The nanobody covers a patch of strands and neighbouring loops on a DUF1893 domain-containing protein from Eubacteriales, a surface that mixes hydrophobic side chains, lysines and exposed backbone. All structures and binding outcomes here are computer predictions, not measurements.

Target: MDLLEQAKKALEAEGVTFAAVSSCGEKKTSQKKGIAPMMEILAECPDFLQGAAVADQVIGKAAAFLLRKGGAKYLYAKIISEHALETLQNSGIAVSYGTKVPYIINRNKDGMCPMEQTVLSVTDVEEAYGKLQEKLRELSGRN

Starting nanobody: DVQLVESGGGLVQPGGSLRLSCAASESIAGIKALAWYRQGPGEQRELVAVIFSSGKTLYADSVKGRFTISRDNAKNMVYLLMSNLRPEDTAVYYCNRLFAEPWGQGTQVTVSS

The two are predicted to dock like this:
């Protein structure tokens, strides 16, 4: 079973929102929403995503930047935004998806996801990463 | 879960109009977001329009200004009014709660001269 099929199968488990299989076959899964799973991996084990396959329920532009920063090779997203697709264009990441959407809708279902907004005009991966770290601190109420 | 059944598709000439209907098996008054999606031949599914319980709407750029989503809570109906149709609008159209599964059978829209 290839890396991407392993990640997709792991995503099928109840409550799982994120699954990644490293280039050497190590698997990480999460039930956390948004960019939290990848932010934690990048902080705690930065090389894990290099060459990895990732399967996720929802991929927006913020998550797309994190995939590029981590060096992922394969992505499956059940839902992907047009902004994420643009961000992944020419990145070397092989992208597949179930449903394309104009942008990731926020949890209140009345506008754009705050993370999508935060990086909407960003083109640089390291700038995006820094802005996303800052935004997460702001939303948690910590500095 | 609420069952949603699409209808109103058909064959239409470029520049024409159609109204798609989506009948719900239960009240939609409490449903926060209802949507229309489409999947063209050999293509992946895309979100076309959303109507929120607040009345706010969202459209894909490819249909903005040509398509109008509406809901009638009293009749448990969701509609998609499509104007100035183009061949690239040819697809099976699906109605659902926003990001919900499973998908219904959909209704085929074919825009062809």
């Amino acid at each position: 079973m290839d890396l991407l099929e392993q990640a997709k199968k792991a995503l099928e488990a109840e409550g799982v929102t994120f699954a990644a299989v490293s280039s050497c076959g190590e698997k990480k899964t999460s039930q956390k929403k948004g960019i939290a799973p990848m932010m934690e991996i990048l902080a705690e084990c930065p090389d894990f995503l290099q060459g990895a396959a990732v399967a996720d329920q929802v991929i927006g532009k913020a998550a797309a930047f994190l995939l590029r920063k981590g060096g992922a090779k394969y992505l499956y997203a059940k839902i992907i935004s047009e902004h994420a697709l643009e961000t992944l264009q020419n990145s070397g990441i092989a992208v597949s998806y179930g449903t394309k959407v104009p942008y990731i809708i926020n949890r209140n279902k009345d506008g754009m996801c705050p993370m999508e907004q935060t990086v909407l005009s960003v083109t640089d991966v390291e700038e995006a990463y820094g802005k996303l770290q800052e935004k997460l601190r702001e939303l948690s109420g910590r500095n | 879960d609420v069952q949603l059944v699409e209808s109103g598709g058909g064959l239409v000439q470029p520049g024409g109009s159609l109204r798609l209907s989506c009948a719900a098996s239960e009240s939609i008054a409490g449903i926060k977001a209802l949507a229309w999606y489409r999947q063209g031949p050999g293509e992946q599914r895309e979100l076309v329009a959303v109507i929120f319980s607040s009345g706010k709407t969202l459209y894909a750029d490819s249909v903005k200004g040509r398509f109008t989503i509406s809901r009638d809570n009293a009749k448990n109906m969701v509609y998609l009014l499509m104007s100035n149709l183009r061949p690239e609008d040819t697809a099976v159209y699906y109605c659902n709660r926003l990001f919900a599964e499973p998908w219904g059978q959909g209704t085929q829209v074919t825009v062809s001269s």

Residues are numbered sequentially along each chain, not by an antibody scheme. Each round changes the reference, the best nanobody so far, initially the starting sequence.

In the nanobody's CDR2, Phe52 rests against the target's Ile105 and Lys109. Is changing phenylalanine 52 to glycine predicted to worsen binding? Yes, it is worse, and no reliable pose emerges. Removing the side chain probably leaves that surface uncovered and loosens the loop.

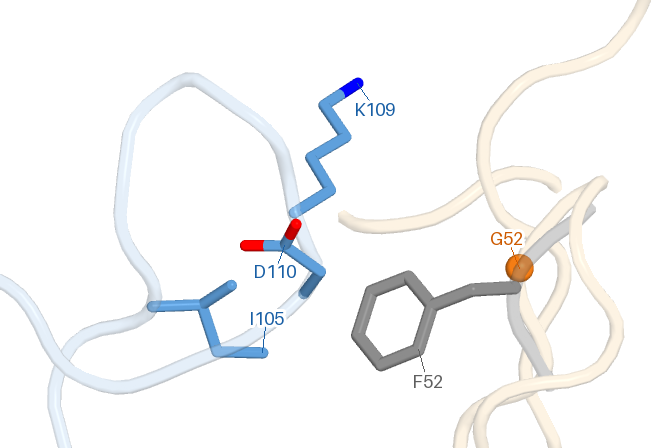
Phenylalanine 52 to glycine near Ile105, Lys109 and Asp110, with the old side chain gray, the new residue orange and target residues blue. In every panel, a dashed line is a polar contact in that particular model; the discussion ignores those that don't recur across predictions.

CDR3's Phe99 lies on the target's Ile79, Val101 and Ile105. What is the expected effect of phenylalanine 99 to histidine? Essentially none, so the reference stays. Histidine keeps only the Ile79 contact, suggesting that the other two are dispensable here.

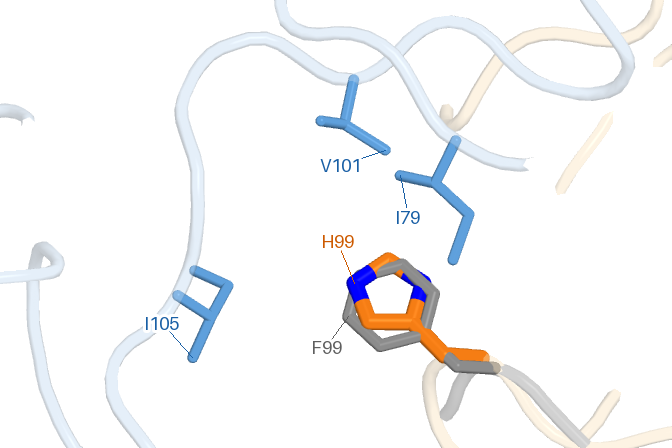
Phenylalanine 99 to histidine beside target Ile79, Val101 and Ile105.

CDR2's Tyr59 grazes the target's Pro102, and CDR3's Glu101 forms a salt bridge with its Lys78. Do tyrosine 59 to methionine and glutamate 101 to lysine together tighten predicted binding? No; it is much weaker, with no dependable pose. Facing Lys78 with another positive charge is a plausible cause, though neither change is tested alone.

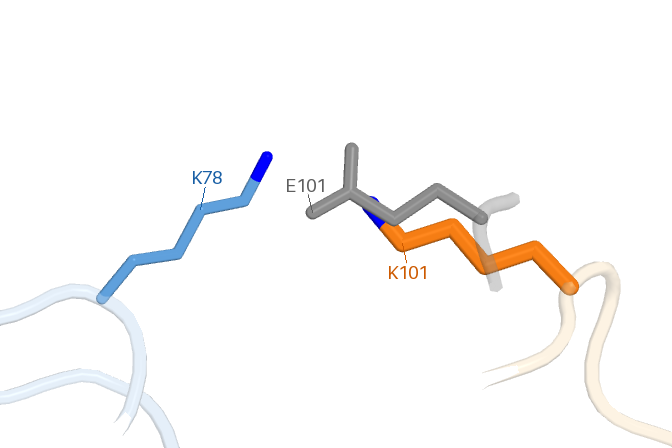
Glutamate 101 to lysine beside target Lys78.

The next round combines phenylalanine 52 to serine, lysine 56 to arginine, phenylalanine 99 to valine and glutamate 101 to phenylalanine. This alters both aromatic contacts, the salt bridge, and CDR2's Lys56, which hydrogen-bonds to the backbone of target Asp110. Is it a predicted upgrade or downgrade? A large downgrade. The nanobody cannot be placed with confidence, and no one change can be blamed.

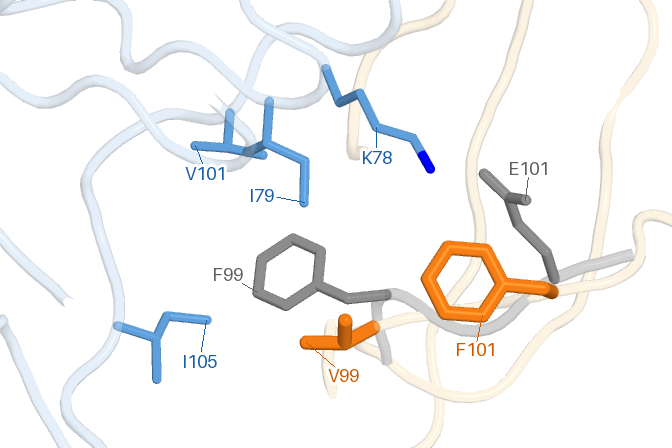
Phenylalanine 99 to valine and glutamate 101 to phenylalanine, laid onto the earlier pose near target Lys78, Ile79, Val101 and Ile105.

CDR2's Leu58 sits against the target's Pro102, Tyr103 and Ile105. Is leucine 58 to methionine predicted to bind worse? No, the two are comparable, and the reference stays. Methionine, similarly hydrophobic, keeps all three contacts, although the framework's Glu46 loses its salt bridge to target Lys100.

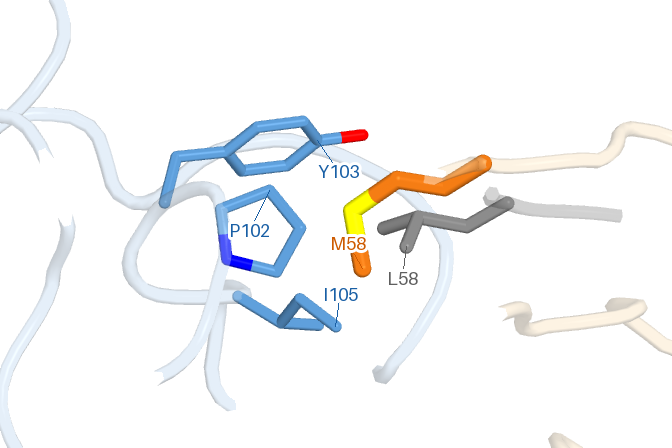
Leucine 58 to methionine beside target Pro102, Tyr103 and Ile105.

Phe52 still covers the target's Ile105 and Lys109. What should phenylalanine 52 to leucine do to binding? It is expected to diminish it greatly, leaving no trustworthy pose. Hydrophobicity alone seems insufficient here, though the contacts do not explain so large a loss.

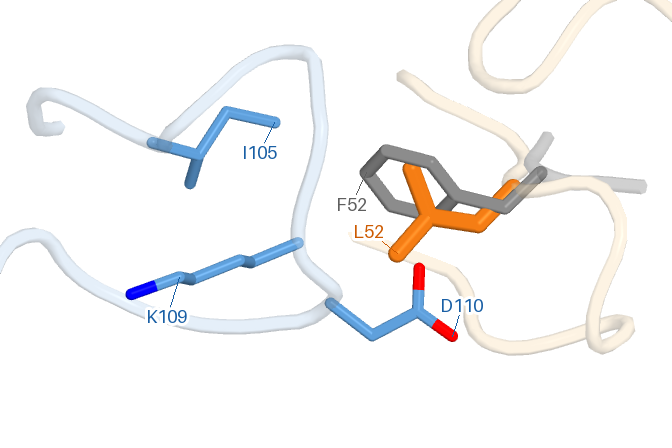
Phenylalanine 52 to leucine near target Ile105, Lys109 and Asp110.

Leucine 58 to isoleucine, at the contact with target Pro102, Tyr103 and Ile105, comes with glutamate 101 to phenylalanine, opposite target Lys78. Is this variant predicted to bind more tightly? No, far more weakly, and its placement is uncertain. Losing the salt bridge may be responsible, but isoleucine's branching near the backbone could also fit poorly.

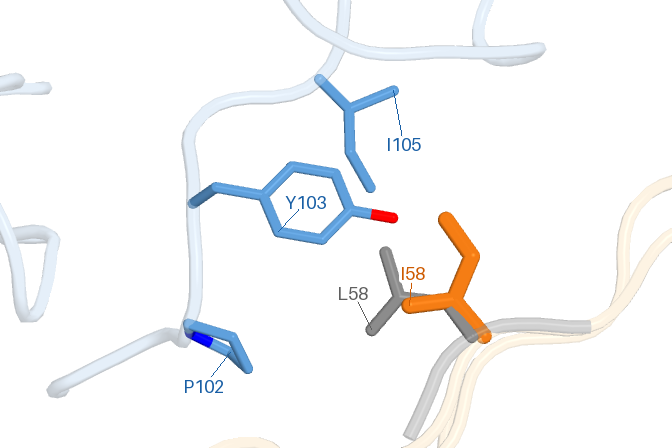
Leucine 58 to isoleucine beside target Pro102, Tyr103 and Ile105.

Leucine 58 to phenylalanine and phenylalanine 99 to aspartate alter two side chains that share the target's Ile105. Upgrade or downgrade? A steep predicted downgrade, without a convincing pose. The ring may crowd position 58, or a charge at 99 may sit badly among hydrophobic neighbours.

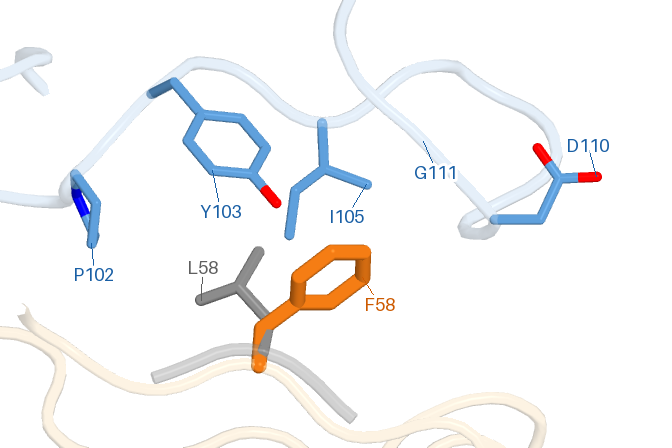
Leucine 58 to phenylalanine near target Pro102, Tyr103 and Ile105.

Lys56 bonds to the backbone of target Asp110, while Tyr59 only brushes target Pro102. Is lysine 56 to arginine with tyrosine 59 to isoleucine worse in the prediction? Yes, much worse, and no clear pose forms. The contacts offer little explanation, since arginine keeps the charge and Tyr59 contributes little directly.

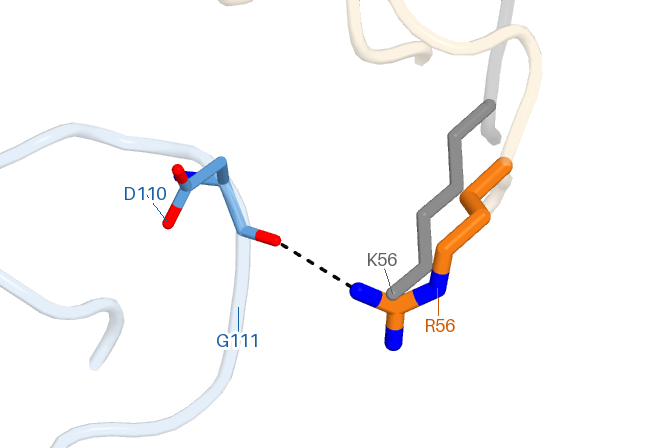
Lysine 56 to arginine near target Asp110 and Gly111.

Another round joins phenylalanine 52 to asparagine, leucine 58 to methionine, leucine 98 to tyrosine and phenylalanine 99 to methionine. All four old residues touch the target's Ile105, and CDR3's Leu98, like Phe52, also meets its Lys109. What is the expected effect? Enhanced binding, making this the reference. Asn52 lies against Lys109 and hydrogen-bonds to its backbone, perhaps compensating for the lost ring. Met58 touches target Tyr103 and Ile105, Tyr98 retains leucine's partners, and Met99 reaches target Val58 and Ile79. The framework's Arg45 also gains contact with target Thr99. The credit belongs to the set.

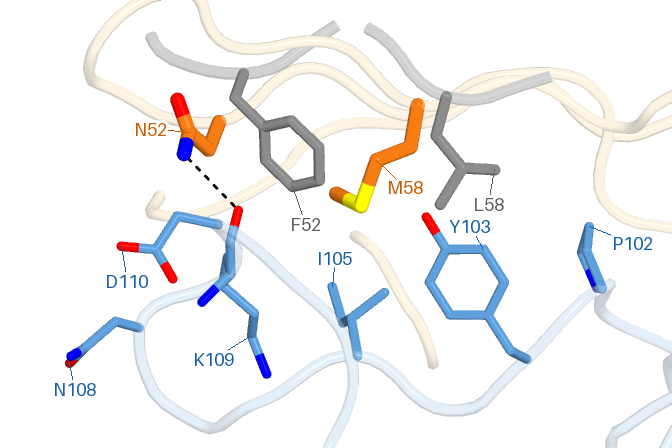
Leucine 58 to methionine and phenylalanine 52 to asparagine near target Pro102, Tyr103, Ile105 and Lys109.

CDR2's Val50 has no steady contact with the target. Does valine 50 to leucine give tighter predicted binding? Yes, much tighter, and it becomes the reference. Leu50 only skims target Ile105, while Met58 gains contact with target Pro102. The longer side chain may settle its neighbours, though these small shifts hardly account for the gain.

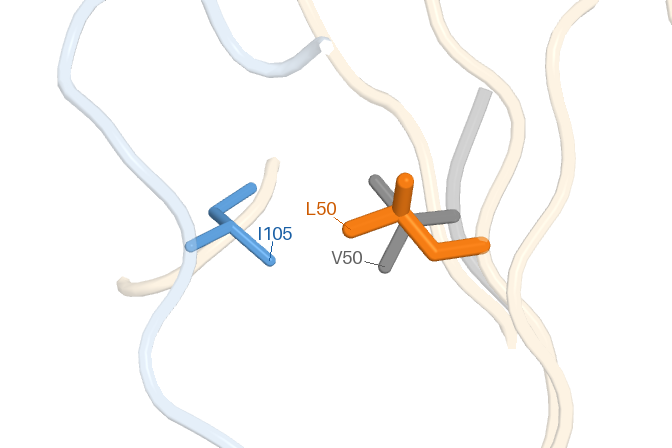
Valine 50 to leucine beside target Ile105.

CDR1's Lys32 and Ala33 now lean on the target's Lys109, Tyr59 grazes its Pro102, and Tyr98 meets its Ile105 and Lys109. Are lysine 32 to arginine, alanine 33 to glycine, tyrosine 59 to arginine and tyrosine 98 to tryptophan together an upgrade or a downgrade? A predicted downgrade. Trp98 adds target Val101, Leu50 sits more firmly on Ile105, and Arg59 still grazes Pro102. However, Gly33 scarcely reaches Lys109 and Arg32 approaches target Arg107, so lost packing and repulsion may outweigh the additions.

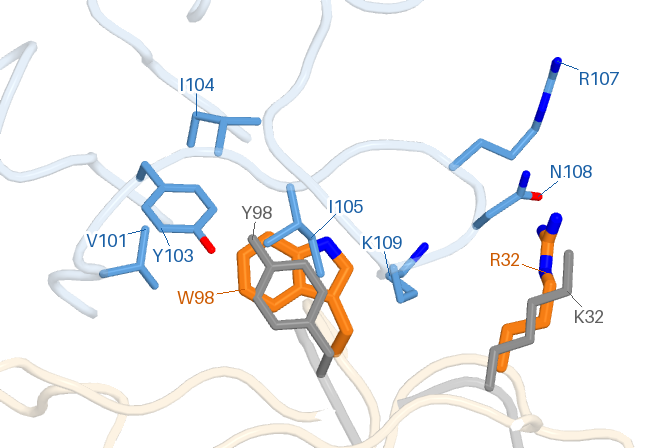
Tyrosine 98 to tryptophan and lysine 32 to arginine near target Val101, Ile105, Arg107 and Lys109.

Lys32 and Asn52 both touch the target's Lys109, with Asn52 bonding to its backbone. Is lysine 32 to tyrosine with asparagine 52 to arginine predicted to be worse? Yes, far worse, with no credible pose. Two bulky replacements may crowd this loop, and arginine brings positive charge near Lys109.

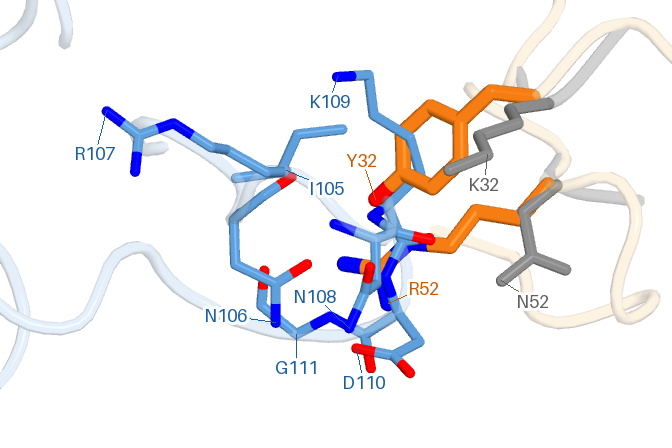
Lysine 32 to tyrosine and asparagine 52 to arginine, laid onto the earlier pose along target Ile105 to Gly111.

Asparagine 52 to aspartate alters that same backbone bond, while tyrosine 98 to phenylalanine alters the ring against target Ile105 and Lys109. What is expected of the pair? Sharply diminished binding, with the pose unresolved. Aspartate cannot donate a side-chain hydrogen bond as asparagine can, which may matter, but the missing tyrosine hydroxyl cannot be ruled out.

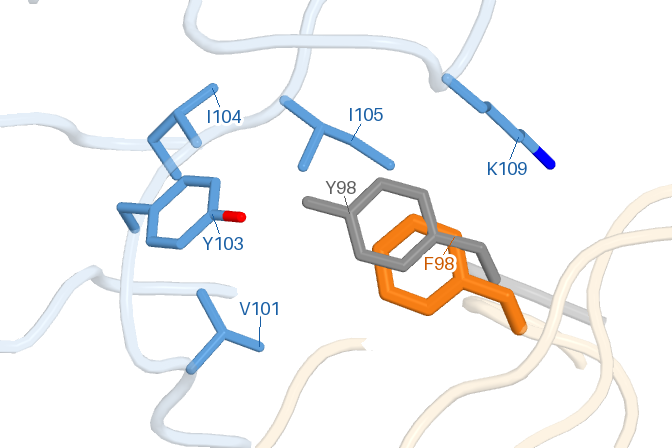
Tyrosine 98 to phenylalanine near target Val101, Ile105 and Lys109.

Lys56 touches target Asp110 and bonds to its backbone, and Met99 contacts target Val58 and Ile79. Do lysine 56 to tyrosine and methionine 99 to leucine tighten predicted binding? Yes, and both enter the reference. Tyr56 hydrogen-bonds to target Tyr103 and spreads across Lys109, Asp110 and Gly111. Leu99 keeps only Ile79, and Asn52 loses its packing on Lys109 but retains the hydrogen bond. Tyrosine's broader coverage may explain the gain, though it is not tested alone.

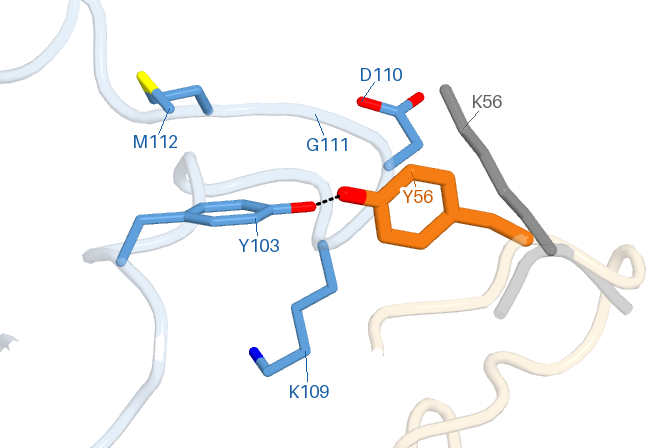
Lysine 56 to tyrosine near target Tyr103, Lys109, Asp110 and Gly111.

This design is the best overall, with a confidently modelled interface and far better predicted binding than the start. It carries Leu50, Asn52, Tyr56, Met58, Tyr98 and Leu99.

Final nanobody: DVQLVESGGGLVQPGGSLRLSCAASESIAGIKALAWYRQGPGEQRELVALINSSGYTMYADSVKGRFTISRDNAKNMVYLLMSNLRPEDTAVYYCNRYLAEPWGQGTQVTVSS

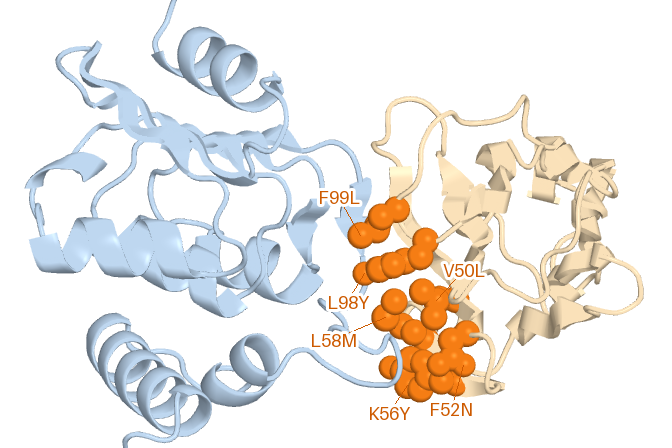
The final complex, with the target pale blue, the nanobody pale orange and side chains that differ from the start as orange spheres.

The predictions favor a binder that grips the target's strand with its framework and surrounds the adjoining loop with its CDRs. In the unchanged framework, Arg45 and Leu47 make backbone hydrogen bonds with target Lys100, Glu46 pairs with its charge, and Tyr37 and Gln44 meet target Thr99 and Tyr97.

Around the target's Pro102, Tyr103 and Ile105, the favored nanobody residues are leucine at 50, the only change shown to help alone, and methionine or leucine at 58. The target's Lys109 to Gly111 stretch appears to suit side chains that combine shape with hydrogen bonding, here Asn52 and Tyr56, supported by Ala33 and Tyr98. Position 99 accepts several uncharged side chains against target Ile79, and Glu101 is best kept opposite target Lys78.

The clearest things to avoid are glycine and leucine at 52. With less certainty, since they appear only in combinations, the predictions also disfavor replacing Glu101 or Tyr59, aspartate at 52 or 99, and arginine at 32, 52 or 56.